# Mutating a nanobody against a DUF3006 protein

The surface this nanobody covers, on a DUF3006 domain-containing protein from Halolactibacillus, has two parts. One is a set of strands mixing hydrophobic, polar and charged side chains. The other is helical, with isoleucine, methionine and leucine among basic residues.

Target: MKTVAVIDRFSDQDTAVILVESVQKEFVVKQAELPQEAKPNDYLDVEIIGQTLRIIGINHEETSSRKTSIQDKMAKLRAKNSGVSRRRR

Starting nanobody: QVQLVESGGGLVQAGGSLRLSCAASGIIFLIYKTGWYRQAPGKERELVAGILGLLGFKYYADSVKGRFTISRDNAKNTVYLQMNSLKPEDTAVYYCAARDYFDPDYEYWGQGTQVTVSS

Here is the predicted structure of the unmutated complex.
Amino acid sequence: MKTVAVIDRFSDQDTAVILVESVQKEFVVKQAELPQEAKPNDYLDVEIIGQTLRIIGINHEETSSRKTSIQDKMAKLRAKNSGVSRRRR
Amino acid sequence: QVQLVESGGGLVQAGGSLRLSCAASGIIFLIYKTGWYRQAPGKERELVAGILGLLGFKYYADSVKGRFTISRDNAKNTVYLQMNSLKPEDTAVYYCAARDYFDPDYEYWGQGTQVTVSS
Repeated sequence: MKTVAVIDRFSDQDTAVILVESVQKEFVVKQAELPQEAKPNDYLDVEIIGQTLRIIGINHEETSSRKTSIQDKMAKLRAKNSGVSRRRR
Repeated sequence: QVQLVESGGGLVQAGGSLRLSCAASGIIFLIYKTGWYRQAPGKERELVAGILGLLGFKYYADSVKGRFTISRDNAKNTVYLQMNSLKPEDTAVYYCAARDYFDPDYEYWGQGTQVTVSS
């Protein structure tokens, strides 16, 4: 099954955590399986084969679209809650 | 000050259910990557379930999918873990965590709550 996934985080053991919304599942892959420029919050085109994940490449359109949408929503929520400082820590 | 406070742990027989709660102060859970993790003695801490902040989609470890359900009450700034059909291998300390969406240096953890499932 081909779908879109997101890189959640890199871990200390040269692995990355990939989240696939369509199956509500976390996958752990080696960082070497990712495109060299890939980073957390990038979206990927992937294929699920049984219980394994094959990385096709970075989905730049989804990455850009999602990043902008999230940044806008977070800015609005932080402005609304400016009395609760999180950045001063 | 940021605090994450877990509650709802305890002793339960196999096949039973528990509901864990994690209440936050000092942050707004809605804009964080939040989840539940667990650690059994002698084992590495592992994911149980998570909610990806404003995107809102939920994900689960294979070992709990179909048995556990994560949810969030934004009005109470609280994340829940409903654990059904509990097994002895679910015995662990369960931790609530919140991670900043863009800045990995901003990560918060609760103190944990013990869940013990007897056979």

Numbering runs sequentially along each chain, without an antibody numbering scheme. All structures and binding outcomes here are computed predictions, not measurements. Each candidate is made from and compared with the parent sequence, the best design up to that point.

## I27Y and F102Y

I27Y with F102Y is predicted to impair binding, so the parent stays. In CDR1, Ile27 has no stable target contact, while Phe102 in CDR3 rests against the target's helical Ile70, Gln71 and Met74. The candidate cannot be placed reliably, leaving the cause unclear.

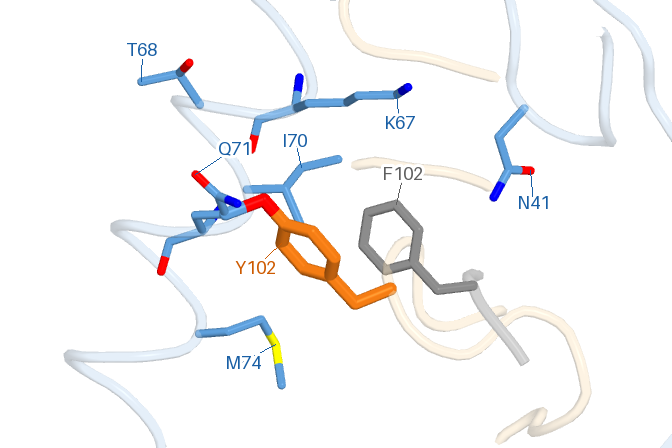
F102Y near target Ile70, Gln71 and Met74, with the old side chain gray, the new one orange and target residues blue. Here and below, any dashes link polar atoms that lie close in one sampled model; the text counts only contacts that most of the models share.

## I31R and F102R

For I31R with F102R, the predicted effect is negative, and both are dropped. Ile31 in CDR1 touches target Met74 and Leu77, and Phe102 shares Met74. No dependable complex emerges, but two arginines plausibly suit a hydrophobic patch on an already basic helix poorly.

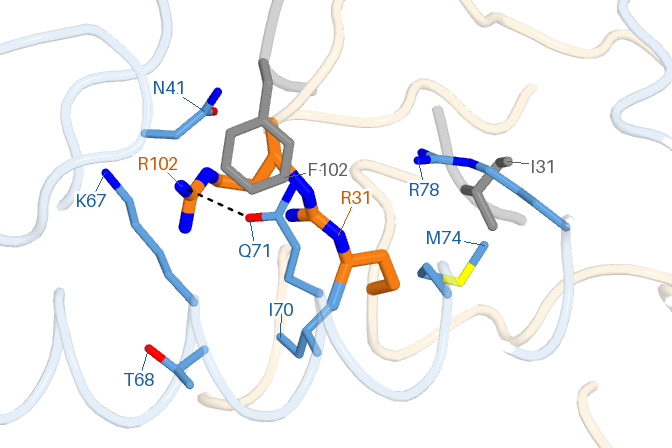
I31R and F102R near target Ile70, Met74 and Arg78.

## K33Y and F57R

Predicted binding is weaker with K33Y and F57R, which are discarded. Lys33 in CDR1 forms a salt bridge with target Asp8 and hydrogen bonds to its backbone and to Asn41. Phe57 in CDR2 covers target Val6, Leu19 and Glu21. The new pose is uncertain, and losing either the charge or the ring could be responsible.

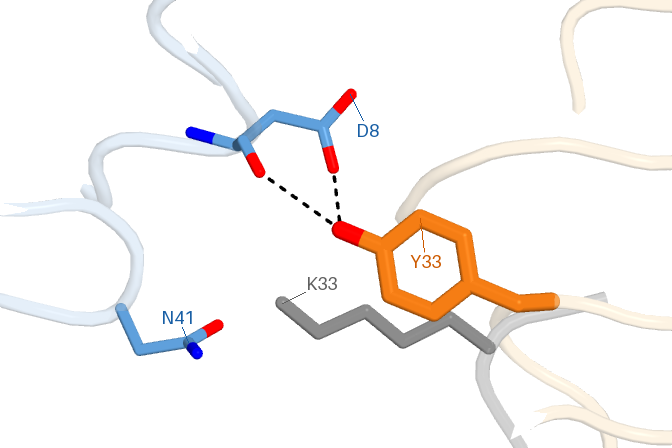
K33Y beside target Asp8 and Asn41.

## L52Y and D100E

Together, L52Y and D100E are predicted to impair binding, and neither is kept. Leu52 in CDR2 meets target Leu19, while Asp100 in CDR3 pairs with target Arg78 and Arg86. Both replacements are larger and might disturb the fit, though there is no trustworthy pose to inspect.

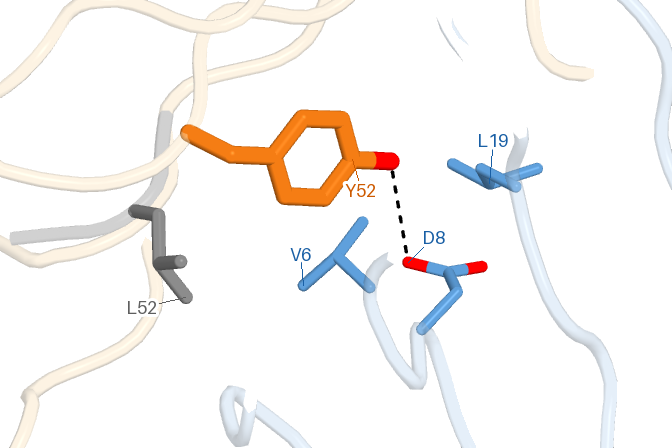
L52Y with target Val6, Asp8 and Leu19.

## Y32T, F57L and R99Y

Y32T, F57L and R99Y have a negative predicted effect, leaving the parent unchanged. Tyr32 in CDR1 only grazes target Arg86, but the other mutations remove the Phe57 ring and the salt bridge from CDR3's Arg99 to target Asp8. With the binding mode unresolved, their effects cannot be separated.

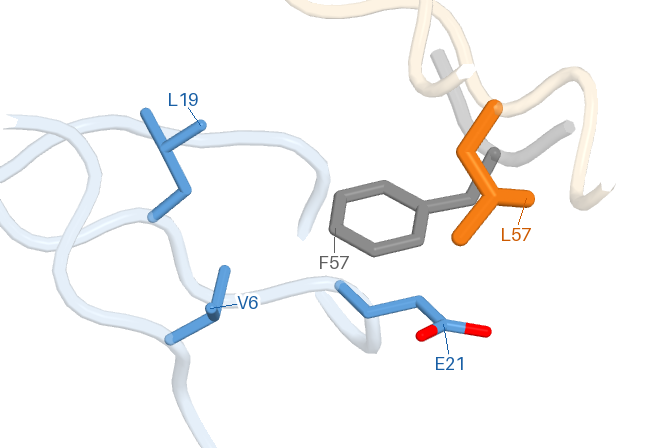
F57L near target Val6, Leu19 and Glu21.

## L30E

L30E is predicted to improve binding and enters the parent sequence. Leu30 in CDR1 hardly reaches target Leu77, whereas Glu30 lies against it. A negative charge may also suit the basic helix, although no new salt bridge appears. Elsewhere, Arg99 gains contact with target Arg9, Asp100 loses its bridge to Arg78, and Phe102 leaves Ile70 and Gln71.

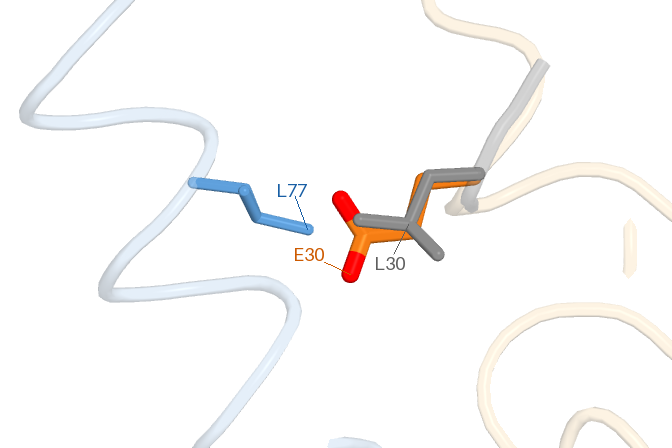
L30E next to target Leu77.

## F57A and K58T

With F57A and K58T, predicted binding is weaker, so the parent stands. In CDR2, Thr58 makes a hydrogen bond to target Gln24, which Lys58 only brushed. Ala57, however, retains just Glu21 and uncovers target Val6 and Leu19. That lost hydrophobic contact probably outweighs the new bond.

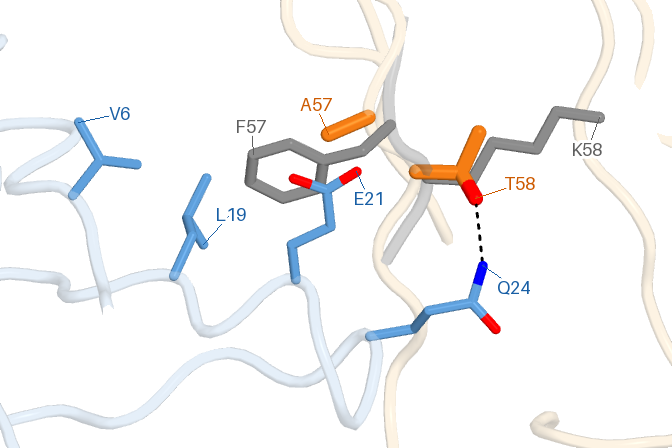
F57A and K58T with target Val6, Leu19, Glu21 and Gln24.

## I31L and K58T

The predicted effect of I31L with K58T is positive, and both carry forward. Leu31 keeps isoleucine's contacts with target Met74 and Leu77. Thr58 hydrogen bonds to target Gln24 through both backbone and side chain. This suggests that F57A was the previous candidate's liability, although the present gain belongs to the pair.

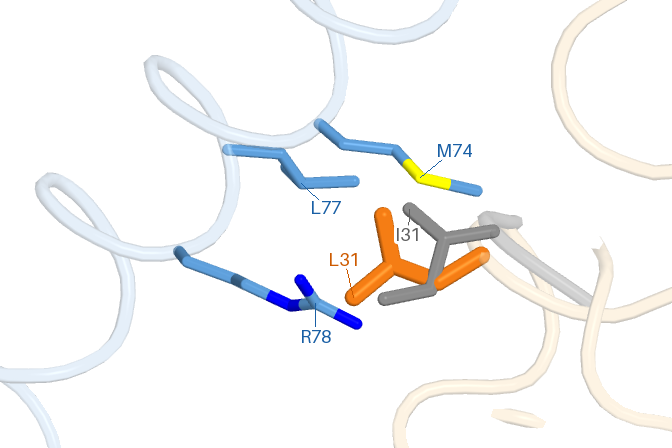
I31L near target Met74, Leu77 and Arg78.

## F57A and Y59F

F57A combined with Y59F is predicted to impair binding and is set aside. In CDR2, Phe59 keeps tyrosine's contacts with target Leu19, Gln24 and Lys25 and adds Val20 and Glu21. Ala57 again loses Val6 and Leu19, and the neighbouring ring's wider reach apparently does not compensate.

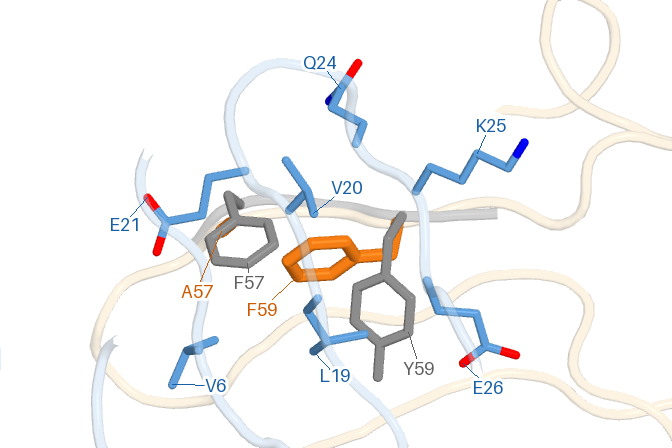
F57A and Y59F with target Val6, Leu19, Val20, Glu21, Gln24 and Lys25.

## L52Y

L52Y alone makes predicted binding much weaker and is rejected. Tyr52 still touches target Leu19 and adds a hydrogen bond to Asp8, but Phe57 loses target Val6 and Tyr59 loses Lys25. The larger ring seems to displace its neighbours, a cost the new bond does not repay.

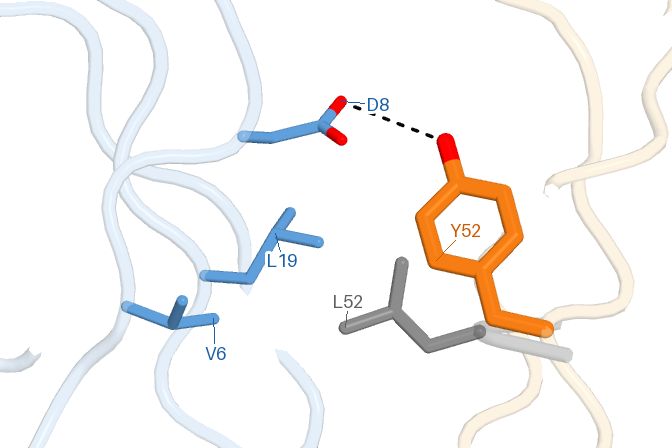
L52Y among target Val6, Asp8 and Leu19.

## L55A and F102D

L55A and F102D together are predicted to improve binding, giving a new parent. Ala55 in CDR2 gives up leucine's contact with target Ile70, and Asp102 gives up Ile70 while only skimming Met74 and Asn41. Ile28 gains target Val84, and Arg99 trades its Asp8 salt bridge for contact with Arg9. These contacts do not readily explain the gain.

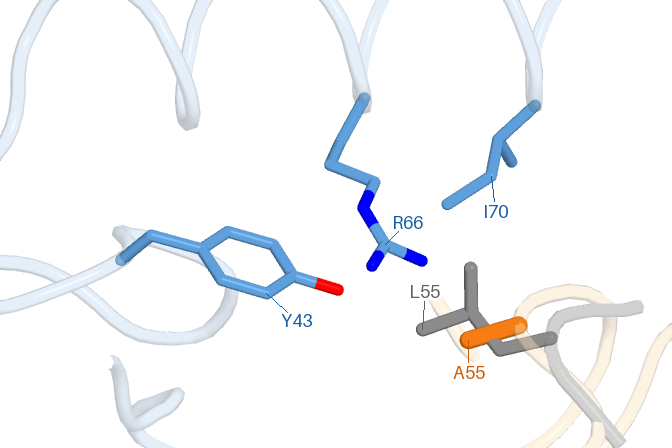
L55A near target Tyr43, Arg66 and Ile70.

## F57L and T58A

The predicted effect of F57L with T58A is strongly negative, and the parent is retained. Leu57 reaches target Leu19 and Glu21 but misses Val6, while Ala58 loses the hydrogen bonds to Gln24. CDR2 probably loosens on the strands through the combined loss of packing and polar contacts.

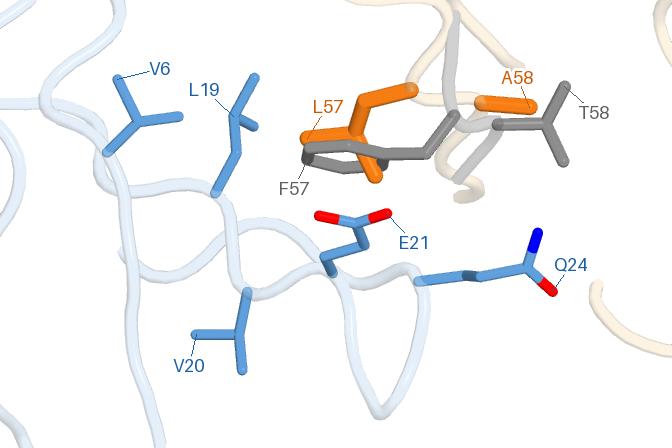
F57L and T58A with target Val6, Leu19, Glu21 and Gln24.

## R99S

R99S is predicted to impair binding severely and is not adopted. Arg99 lies against target Arg9, so removing a like charge might seem helpful. Yet the serine variant has no credible pose. The long side chain may supply packing or support CDR3's shape.

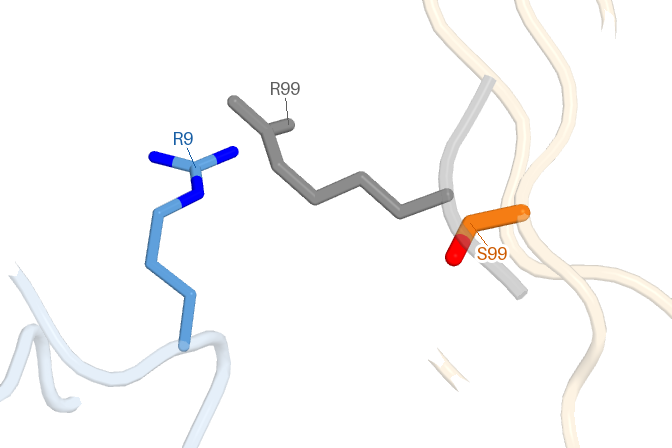
R99S beside target Arg9.

## F29L, G53I and D102Y

Predicted binding is stronger with F29L, G53I and D102Y, and all three join the parent. Positions 29 in CDR1 and 53 in CDR2 make no lasting target contact before or after. Tyr102 settles against target Met74 and Arg89, while Ala55 gains a backbone hydrogen bond to Arg66 and Tyr59 reaches Glu26. Restored aromatic packing may help, as may changes in loop shape.

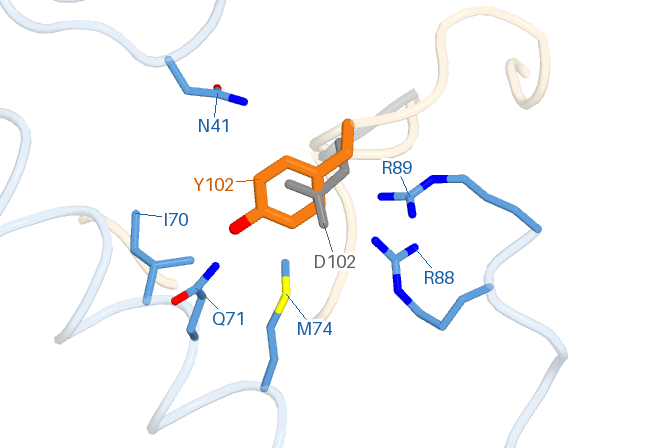
D102Y with target Met74, Arg88 and Arg89.

## Y108K

Y108K leaves predicted binding essentially unchanged, so the parent keeps its tyrosine. Neither side chain at this CDR3 position engages the target consistently, which fits the neutral result.

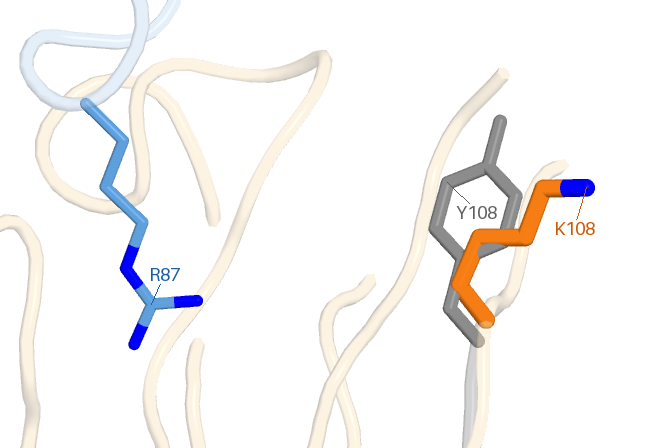
Y108K with target Arg87.

## Y32G and Y102D

For Y32G with Y102D, predicted binding is far weaker, and neither carries forward. Asp102 forms a salt bridge with target Arg78 but abandons Met74 and Arg89. Position 32 has no persistent contact either way, though glycine could make CDR1 too flexible. Since Asp102 was part of an earlier gain, it cannot simply take the blame.

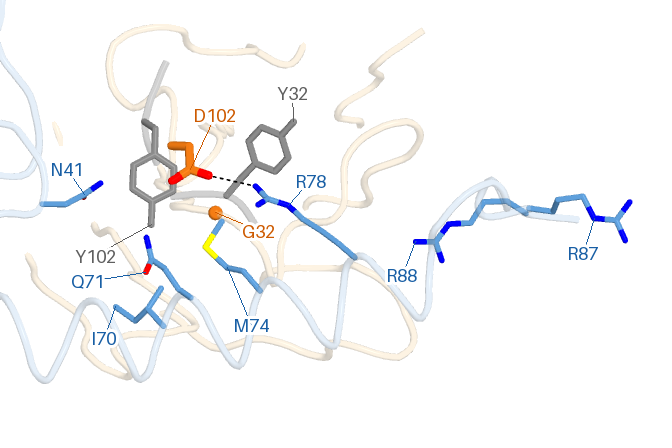
Y32G and Y102D with target Met74, Arg78 and Arg88.

## Y59F and Y106G

Y59F with Y106G has a negative predicted effect, so the parent remains. Phe59 keeps target Leu19, Gln24 and Lys25 but loses Glu26, which the tyrosine reached. Position 106 stays out of steady contact, yet glycine might loosen CDR3. Arg99 regains its salt bridge to target Asp8 without rescuing the candidate.

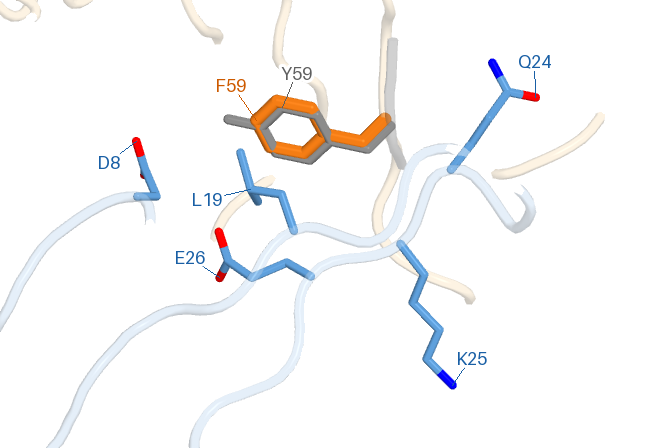
Y59F with target Leu19, Gln24, Lys25 and Glu26.

## The resulting design

The best design carries F29L, L30E, I31L, G53I, L55A, K58T and F102Y. Its predicted binding is much stronger than the starting nanobody's, and its interface is modelled with confidence.

Final nanobody: QVQLVESGGGLVQAGGSLRLSCAASGIILELYKTGWYRQAPGKERELVAGILILAGFTYYADSVKGRFTISRDNAKNTVYLQMNSLKPEDTAVYYCAARDYYDPDYEYWGQGTQVTVSS

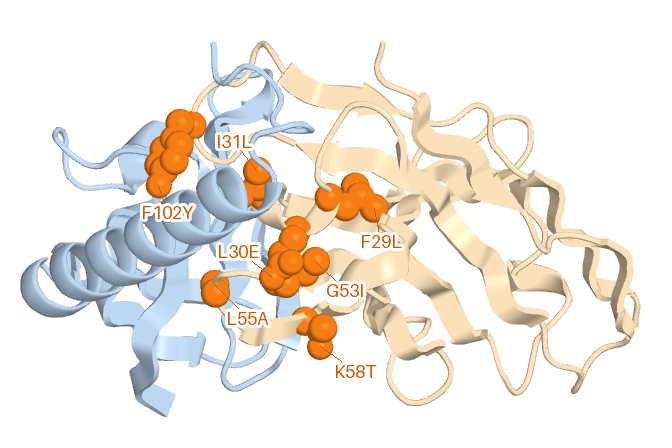
The final complex, with the target pale blue, the nanobody pale orange and side chains that differ from the start as orange spheres.

## What this target wants

On the strands, the predictions favor binder Phe57 over target Val6 and Leu19, a compact Leu52 against Leu19, and Tyr59 along Gln24 to Glu26. Small, polar Thr58 and the backbone of Tyr60 hydrogen bond to target Gln24. The binder's Lys33 and Asp62 provide opposite charges for target Asp8 and Lys25, though their separate contributions are untested.

On the helical side, the favored design surrounds target Ile70, Met74 and Leu77 with hydrophobic and aromatic side chains from Leu31, Leu54, Tyr101 and Tyr102, with acidic Glu30 also against Leu77. Alanine is enough at binder position 55, and the preference at 102 may depend on the other mutations present.

The clearest predicted penalties come from enlarging binder Leu52 to tyrosine and shortening Arg99 to serine. Every candidate that replaces Phe57 or Tyr59, or swaps a loop tyrosine for glycine, also fares worse, although always alongside other mutations. Overall, the predictions favor preserving the fit of CDR2 on the strands over adding a hydrogen bond at its expense.